The target is a bacterial type II toxin-antitoxin system death-on-curing family toxin.

Target sequence: MSSPSRKFRKNKASYQIPSVFDLAAAYAAGIILNHPFVDGNKRTGFLAAYVFLIINGWTLTASEAEAVDAVLALAVKDIGETAFSKWLKDRAVRGPADEA

Starting nanobody, numbered sequentially along the chain: EVQLVESGGGLVQAGDSLRLSCTASGRTFRIVLSAWFRQAPGKEREFVSVIIWDDGRTDYADSVRGRFSISADSAKNTVYLQMNSLKPEDTAVYYCAVAGYPDGKPGSFLGVEIHWGQGTQVTVSS

Predicted starting complex, target first:
């Protein structure tokens, strides 16, 4: 959270578009860390990220337990937003409009 | 099943306002999050706005920030997108998405249901 990874950039930095995983992680972190006290808040933060991924054509191969563990790690600041973005990316597969 | 009906689109001139609505009906369904997306011809679908129903938190794409406002009415199972100061660049099909769970089911991280509307056309002429 103290990382300047989301810090302002000048005009040349505005030509770089954050990955879908960076944006998803930012949504999750924003929700979870602004209201860190209730279990529903952790789930809601994850859902924001997950919905954003699904809408952009990705799905996750994580188990429920893995997802809960990753979100908890983010909530207690054992991992940062960048690490959560990587966690999402490592488990993302192209979403199936047609799964078969 | 859950059905989403979008409305409020149309043809307007630059500078005008429109209000889009998206109502969830059918099977009982507890909405946690709603979002608007749009797709212009020949472009990929892009994020417009999101609202978290339980705490009211919102966010917007930079291209619409300050001009668009998302809100929700839980009594009507409806999410709205107020679009002010419309520009020709806002011309697109607008899609609403809702995420949530069947009523009476505890929410899980990966068991969320996501439902899409069929889209409503917004056309902004110069």
């Amino acid at each position: 959270m103290s990382s300047p990874s989301r810090k302002f950039r000048k005009n040349k930095a505005s030509y770089q578009i954050p990955s879908v995983f960076d944006l998803a992680a930012a949504y999750a972190a924003g929700i979870i860390l602004n209201h860190p006290f209730v279990d529903g808040n952790k789930r809601t933060g994850f859902l924001a990220a997950y919905v954003f991924l699904i809408i952009n054509g990705w799905t996750l191969t994580a188990s429920e337990a893995e997802a809960v563990d990753a979100v908890l790690a983010l909530a207690v600041k054992d991992i940062g937003e960048t690490a959560f973005s990587k966690w999402l990316k490592d488990r993302a597969v192209r979403g199936p409009a047609d799964e078969a | 099943e859950v059905q989403l009906v979008e409305s409020g689109g149309g043809l307007v001139q630059a500078g005008d306002s429109l209000r889009l609505s998206c109502t969830a009906s059918g099977r009982t369904f507890r909405i946690v999050l709603s979002a608007w997306f749009r797709q212009a011809p020949g472009k990929e679908r892009e994020f417009v706005s999101v609202i978290i129903w339980d705490d009211g938190r919102t966010d917007y794409a930079d291209s619409v920030r300050g001009r668009f406002s998302i809100s929700a009415d839980s009594a009507k199972n409806t999410v709205y997108l107020q679009m002010n100061s419309l520009k020709p660049e806002d011309t697109a099909v607008y899609y609403c998405a809702v995420a949530g769970y069947p009523d009476g089911k505890p929410g899980s991280f990966l068991g969320v249901e996501i439902h899409w509307g069929q889209g409503t056309q917004v056309t902004v002429s110069s």

All structures and outcomes here come from computation, and no affinity has been measured.

The first mutant changes the nanobody's Thr28 to Ser, Arg57 to Gln and Tyr101 to Gln. Thr28 has no steady contact, Arg57 hydrogen-bonds to the backbone of target Gly30 and rests on Ile31, and Tyr101 lies against target Arg43 and Leu47. The mutant is predicted to bind much more tightly and becomes the template. Gln57 now bonds to the backbone of target Tyr27, Gln101 bonds to Arg43 while still touching Leu47, and Ser28 stays free. The pose also shifts, bringing binder Val32, Leu33 and Val50 against target Ala48, Phe52 and Tyr27, respectively. That reseating may matter, but no single mutation can take the credit.

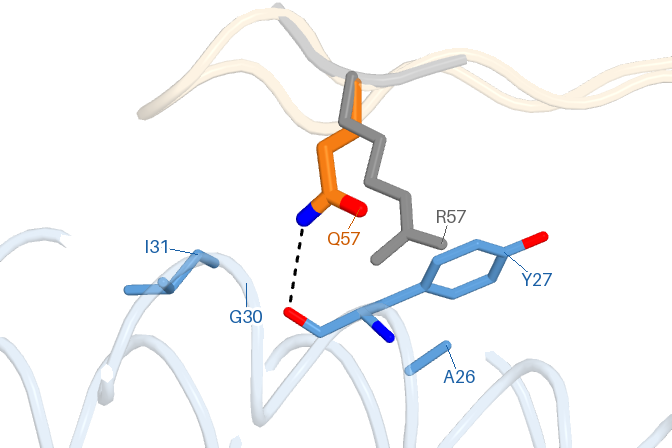
Arg57 to Gln near target Ala26, Tyr27, Gly30 and Ile31, with the old binder laid onto the new pose, the old side chain gray, the new one orange and target residues blue. In every panel, a dashed line is a polar contact in that particular model; some don't hold up in repeat predictions, and the text doesn't count them.

Next is Lys105 to Tyr, at a CDR3 position with no steady target contact. Predicted binding is better, and Tyr105 joins the template. The tyrosine makes no lasting contact either, so the contacts do not explain the gain.

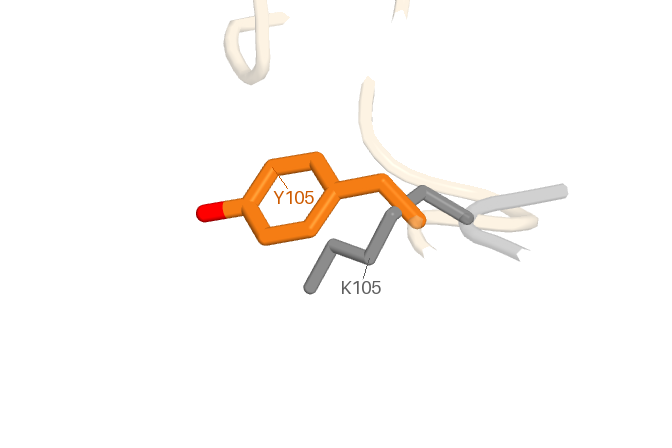
Lys105 to Tyr, with no target residue close enough to be drawn.

In CDR1, binder Val32 sits against target Leu47 and Ala48. With Val32 to Leu, the nanobody is predicted to bind far more weakly, so valine stays. Leucine keeps Leu47 but loses Ala48. Both side chains are hydrophobic, which suggests that the compact valine simply fits this stretch of helix better.

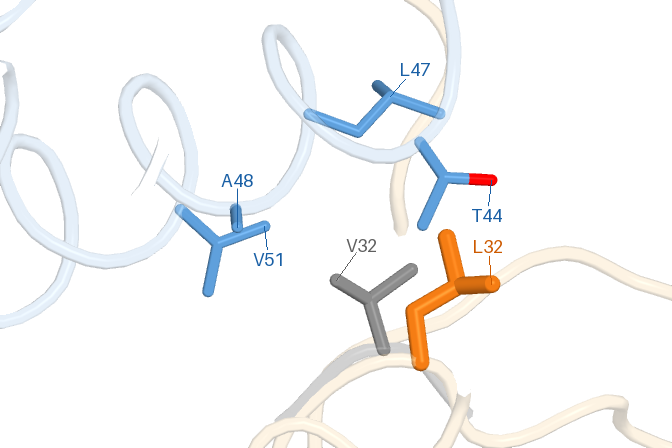
Val32 to Leu beside target Thr44, Leu47, Ala48 and Val51.

One CDR3 mutant combines Gly107 to Thr, Phe109 to Pro and Val112 to Ala. Gly107 only grazes target Arg43 and Glu64, while Val112 touches target Tyr50 and Val51. Phe109 nestles among target Lys42, Arg43, Phe46, Ala67, Val68 and Val71, and its backbone hydrogen-bonds to Glu64. The mutant is predicted to bind much worse and is dropped. Pro109 retains only Phe46, Ala112 trades Val51 for Leu47, and Thr107 has no steady partner. Proline lacks both an aromatic ring and a backbone NH, making it the likeliest cause, though the other mutations may contribute.

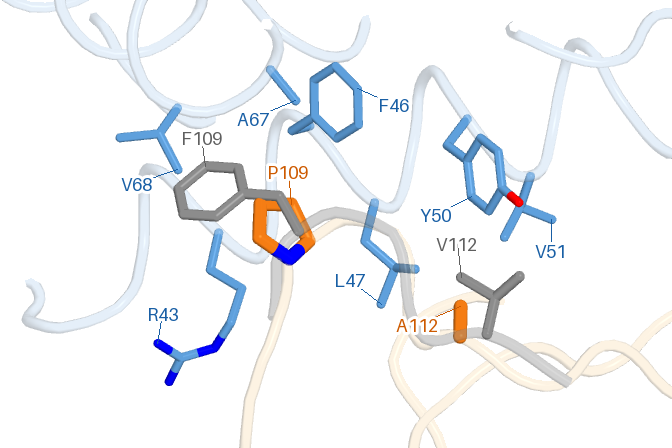
Phe109 to Pro and Val112 to Ala among target Arg43, Phe46, Leu47, Tyr50, Val51, Ala67 and Val68.

Arg30 to Ser is paired with Gln57 to Arg. Binder Arg30 hydrogen-bonds to target Thr44 but sits near the like charge of Arg43, and Gln57 bonds to the Tyr27 backbone. The pair is predicted to bind about as well as the template, which is kept. Ser30 makes no steady contact, Arg57 leans on Tyr27 without the bond, and Gln101 loses its bond to Arg43. Relief from charge repulsion may offset the lost hydrogen bonds.

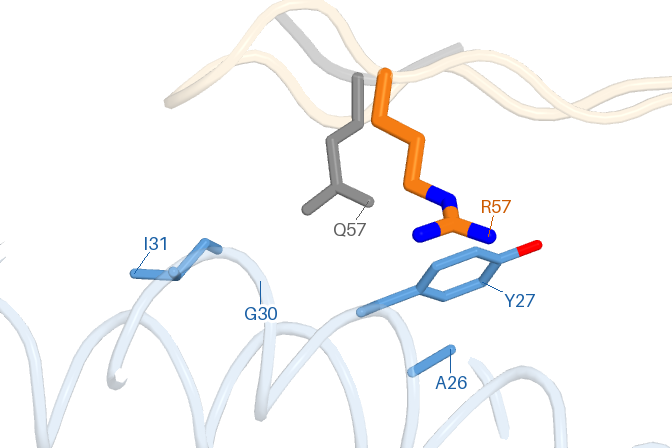
Gln57 to Arg near target Ala26, Tyr27, Gly30 and Ile31.

Phe109 to Val, on its own, replaces the ring lodged between the target helices bearing Phe46 and Val68. Predicted binding is far weaker, and the template keeps Phe109. Valine touches Phe46, Glu64 and Val68 and preserves the backbone bond, but no longer reaches Lys42, Arg43, Ala67 or Val71. Neighboring binder Leu110 loses its own backbone bond to Glu64. A small hydrophobic side chain apparently leaves too much of this pocket empty.

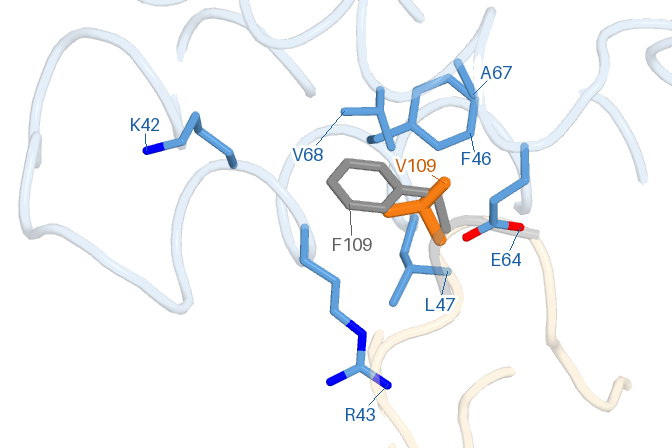
Phe109 to Val amid target Lys42, Arg43, Phe46, Leu47, Glu64, Ala67 and Val68.

The next mutant carries Leu33 to Asn, Asp55 to Ala and Asp59 to Tyr. Leu33 covers target Ala48, Val51 and Phe52, Asp55 brushes target Gly30, Ile31 and His35, and Asp59 hydrogen-bonds to Tyr27. It is predicted to bind much more weakly and is set aside. Asn33 bonds to the Ala48 backbone but gives up Phe52, Ala55 touches Ile31, and Tyr59 lies on Leu23 and Tyr27 without a hydrogen bond. A polar amide on a greasy patch and the lost Tyr27 bond are both plausible costs.

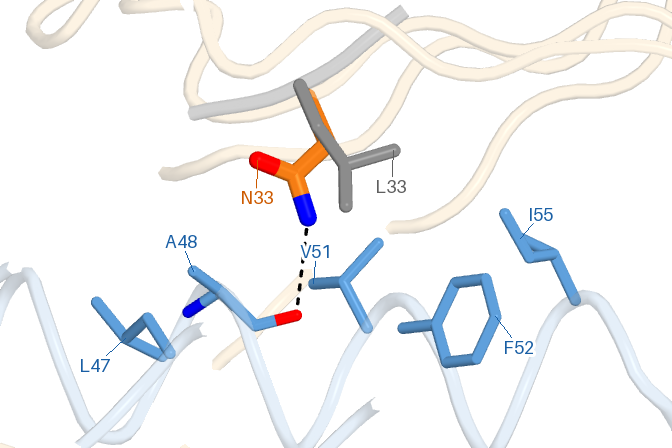
Leu33 to Asn against target Leu47, Ala48, Val51, Phe52 and Ile55.

Asp59 to Phe, Ser108 to Lys and Phe109 to Val come together. In the template, Asp59 bonds to target Tyr27, Ser108 bonds to target Glu64, and Phe109 fills its pocket. This combination is predicted to bind far worse and is not kept. The model cannot place it with confidence, so no new contacts can be read. Val109 was already costly alone and could account for the result.

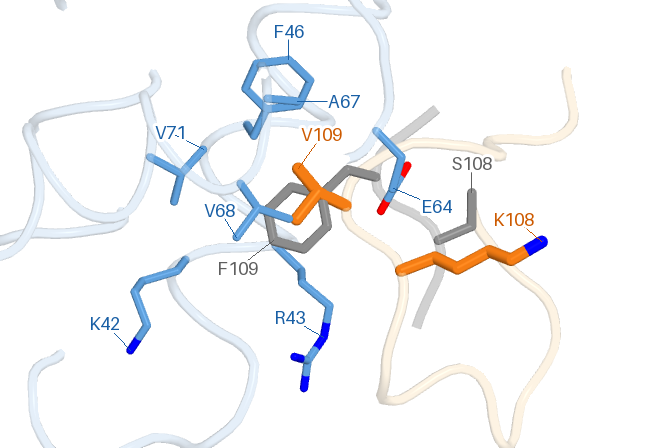
Phe109 to Val and Ser108 to Lys near target Lys42, Arg43, Phe46, Glu64, Ala67, Val68 and Val71.

Another mutant joins Asp55 to Ser with Ser108 to Met, altering a light touch around target Ile31 and a hydrogen bond to target Glu64. Predicted binding is much weaker, leaving the template unchanged. Ser55 still skims Ile31, but Met108 moves into the site Phe109 held, against Arg43, Phe46, Ala67, Val68 and Val71. Phe109 is displaced toward target Tyr50 and Ser63. Methionine may be a poorer occupant than the ring it pushes out, although Ser55 cannot be cleared.

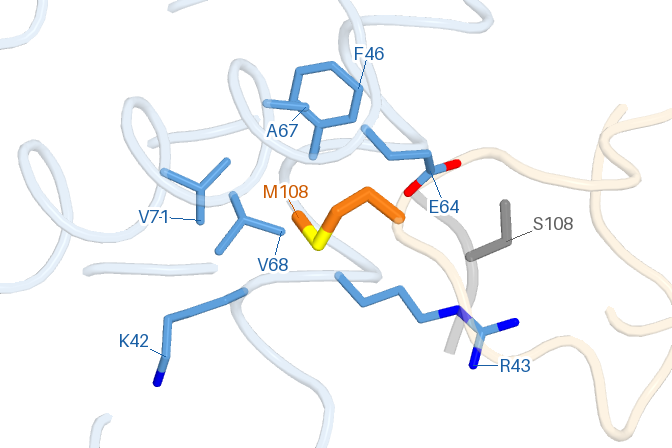
Ser108 to Met beside target Lys42, Arg43, Phe46, Glu64, Ala67, Val68 and Val71.

Binder Leu110 lies against target Phe46, Tyr50, Ser63 and Glu64, with a backbone hydrogen bond to Glu64. Changing Leu110 to Gln gives a nanobody predicted to bind much worse, so leucine remains. Glutamine only brushes Glu64, and Phe109 loses touch with Val71. The target's aromatic rings seem to need a nonpolar partner here, which may also help seat Phe109.

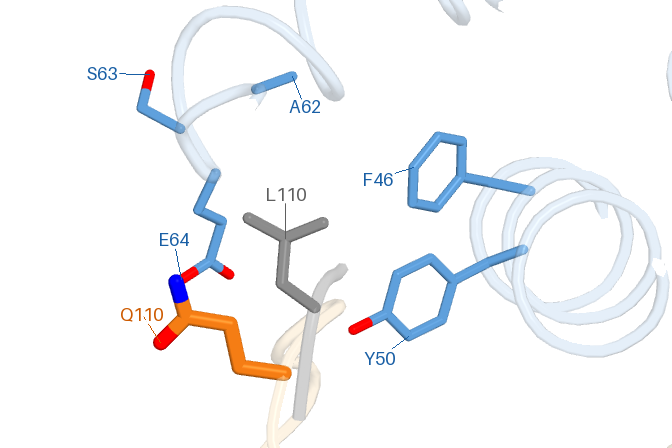
Leu110 to Gln near target Phe46, Tyr50, Ala62, Ser63 and Glu64.

Phe109 to Tyr adds a hydroxyl to the ring that spans target Lys42 to Val71. Predicted binding is essentially unchanged, and the template stays as it is. Tyrosine reproduces the phenylalanine's contacts, including the backbone bond to Glu64. The pocket appears to value the aromatic ring and to tolerate the hydroxyl without rewarding it.

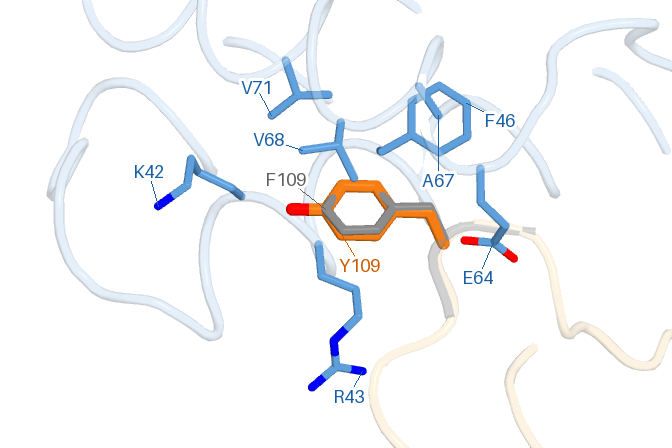
Phe109 to Tyr among target Lys42, Arg43, Phe46, Glu64, Ala67, Val68 and Val71.

Arg30 to Ile, Gln101 to Ile and Ser108 to His replace residues that hydrogen-bond to target Thr44, Arg43 and Glu64, respectively. The mutant is predicted to bind far more weakly and is discarded. All those bonds go: Ile30 has no steady contact, Ile101 rests on Arg43 but leaves Leu47, and His108 makes a backbone bond with Arg43 instead. The bonds at 30 and 101 also vanished in the Ser30 mutant with little net effect, so position 108 or the shape of the new side chains may matter more.

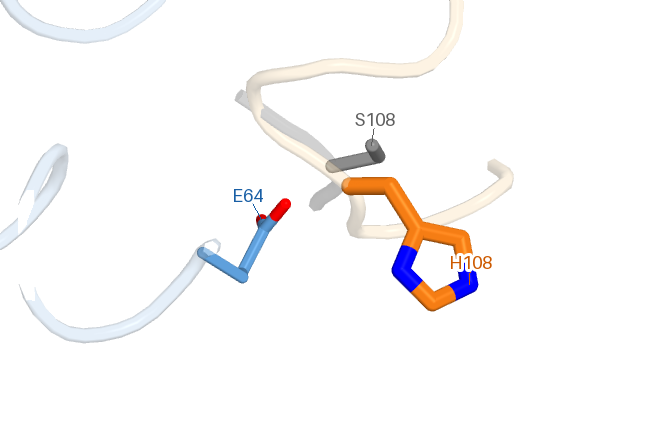
Ser108 to His next to target Glu64.

Leu33 to Thr and Phe109 to Leu alter both the CDR1 contact with target Ala48, Val51 and Phe52 and the ring in the CDR3 pocket. Much worse binding is predicted, and neither mutation is carried forward. The pose shifts, with Thr33 holding only Val51 and Leu109 reaching just Arg43, Ala67 and Val68, without the backbone bond to Glu64. Both replacements are smaller, and thinner packing at either site could be responsible.

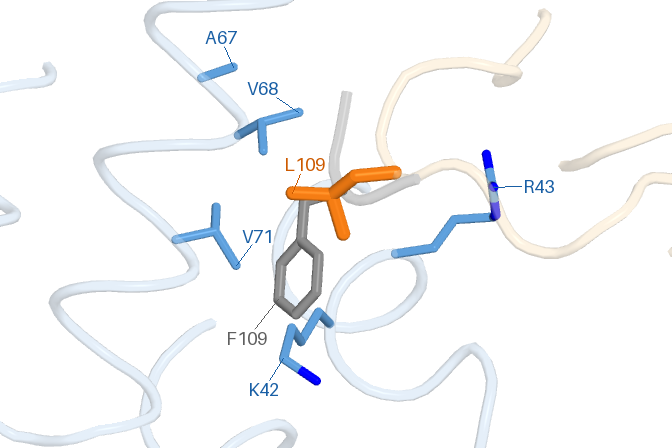
Phe109 to Leu near target Lys42, Arg43, Ala67, Val68 and Val71, with the old binder laid onto the new pose.

In CDR2, Gln57 to Ile changes the residue that hydrogen-bonds to the backbone of target Tyr27. The nanobody is predicted to bind much more weakly, and Gln57 is retained. Isoleucine settles on target Ile31 and His35 instead, while binder Asp54 loses contact with Thr44. A long polar side chain that can reach the helix around Tyr27 seems to suit this position better than a branched hydrophobic one.

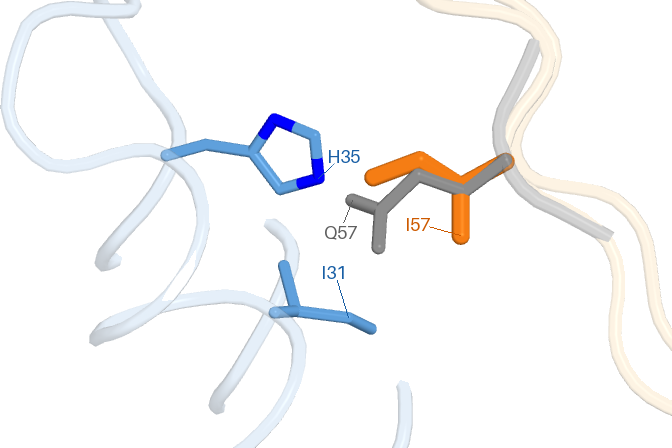
Gln57 to Ile beside target Ile31 and His35, with the old binder laid onto the new pose.

Binder Val50 touches target Tyr27 and Phe52, and binder Gly100 barely meets target Val51. A mutant with Val50 to Tyr and Gly100 to Ile is predicted to bind far worse and is left behind. The new tyrosine keeps only Tyr27, Ile100 finds no steady partner, and binder Val32 loses target Ala48. The extra bulk may crowd the interface, or losing glycine may strain CDR3.

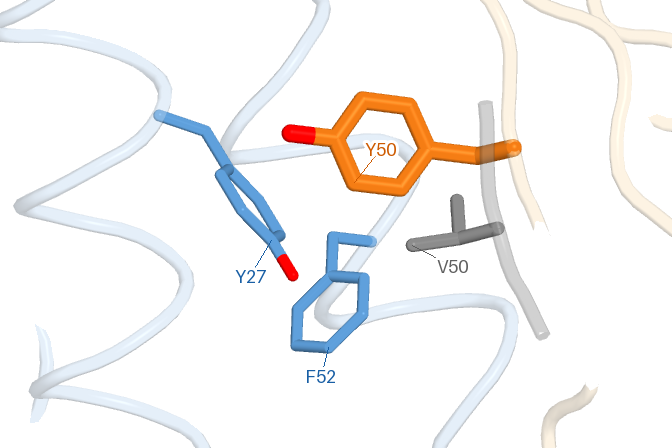
Binder Val50 to Tyr against target Tyr27 and Phe52.

Gly107 to Glu changes a CDR3 residue that just grazes target Arg43 and Glu64. The mutant is predicted to bind about equally well, so the template keeps glycine. Glutamate touches the same residues just as lightly and forms no salt bridge with Arg43. A nearby opposite charge is apparently not enough.

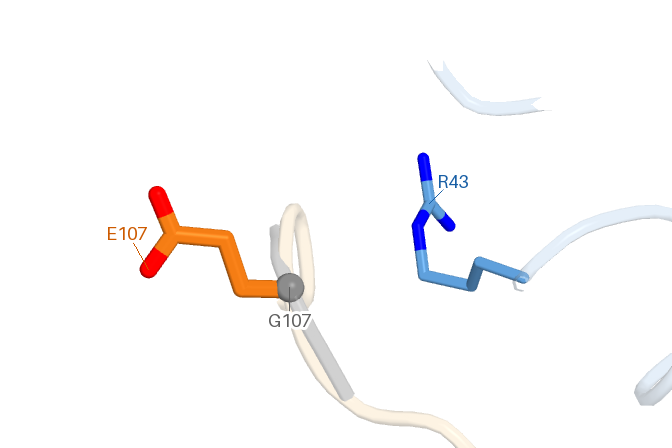
Gly107 to Glu near target Arg43.

Gln57 to Arg is now combined with Gly111 to Asn. Gln57 bonds to the backbone of target Tyr27, and Gly111 skims target Leu47 and Glu64. This mutant is predicted to bind more tightly and becomes the template. Arg57 hydrogen-bonds to the Ala26 backbone and lies along Ala26 and Tyr27, while Asn111 only brushes Glu64. The backbone bond, which Arg57 lacked alongside Ser30, may help, but Asn111 could also be shaping the loop.

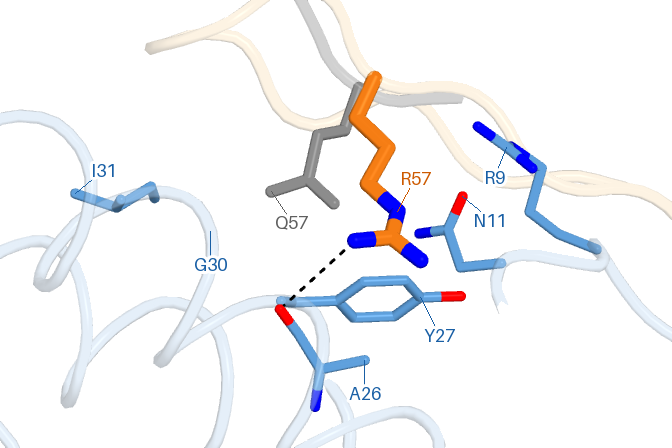
Gln57 to Arg among target Arg9, Asn11, Ala26, Tyr27, Gly30 and Ile31.

Ile114 to Leu moves a methyl branch in a binder residue resting on target Val51, Ile54 and Ile55. Predicted binding is far weaker, and isoleucine stays. Leucine keeps Ile54 and Ile55 but trades Val51 for Glu99, and framework Trp116 loses its contact with Ile55. As at position 32, exact shape seems to count as well as hydrophobicity.

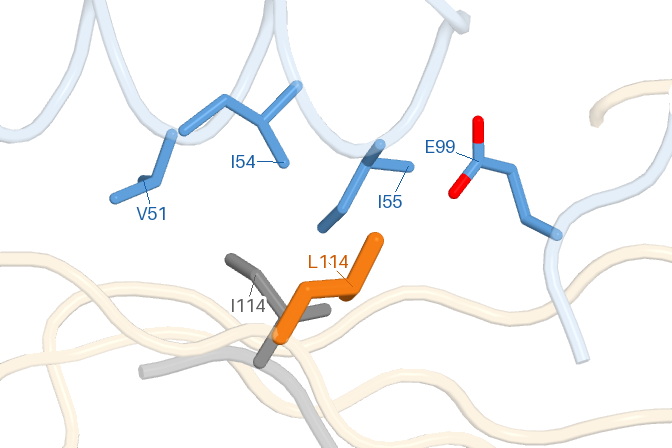
Ile114 to Leu near target Val51, Ile54, Ile55 and Glu99.

The best design overall is the template carrying Ser28, Gln101, Tyr105 and Asn111, with position 57 back at its original arginine. Its interface is modelled with confidence, and it is predicted to bind much more tightly than the starting nanobody.

Final sequence: EVQLVESGGGLVQAGDSLRLSCTASGRSFRIVLSAWFRQAPGKEREFVSVIIWDDGRTDYADSVRGRFSISADSAKNTVYLQMNSLKPEDTAVYYCAVAGQPDGYPGSFLNVEIHWGQGTQVTVSS

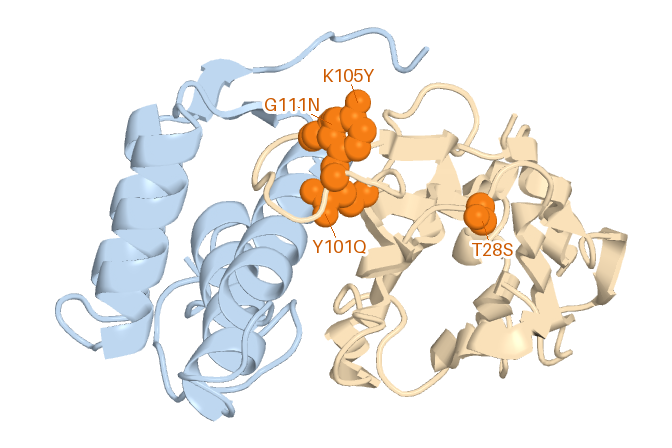
The whole final complex, with the target pale blue, the binder pale orange and side chains that differ from the start as orange spheres.

The predictions favor a binder anchored by an aromatic ring, Phe or Tyr, at position 109, in the pocket lined by target Lys42, Arg43, Phe46, Ala67, Val68 and Val71. Beside it they favor a nonpolar Leu110 against target Phe46 and Tyr50, with the backbone of both binder residues bonded to Glu64. Along the target's hydrophobic stretch from Leu47 to Ile55, they favor Val at binder position 32 and Ile at 114, and even leucine is a poor substitute for either. Near target Ala26 and Tyr27, position 57 does best with a long hydrogen-bond donor, Arg or Gln.

Binder Leu33, Val50, Asp59, Ser108 and Val112 also look worth keeping, though they were only changed in combination. Positions 105 and 107 have little or no target contact and leave some room for variation. The things to avoid, by these predictions, are a smaller or nonaromatic residue at 109, a neighbor that displaces its ring, polar side chains on the hydrophobic patches, and a branched hydrophobic residue at 57.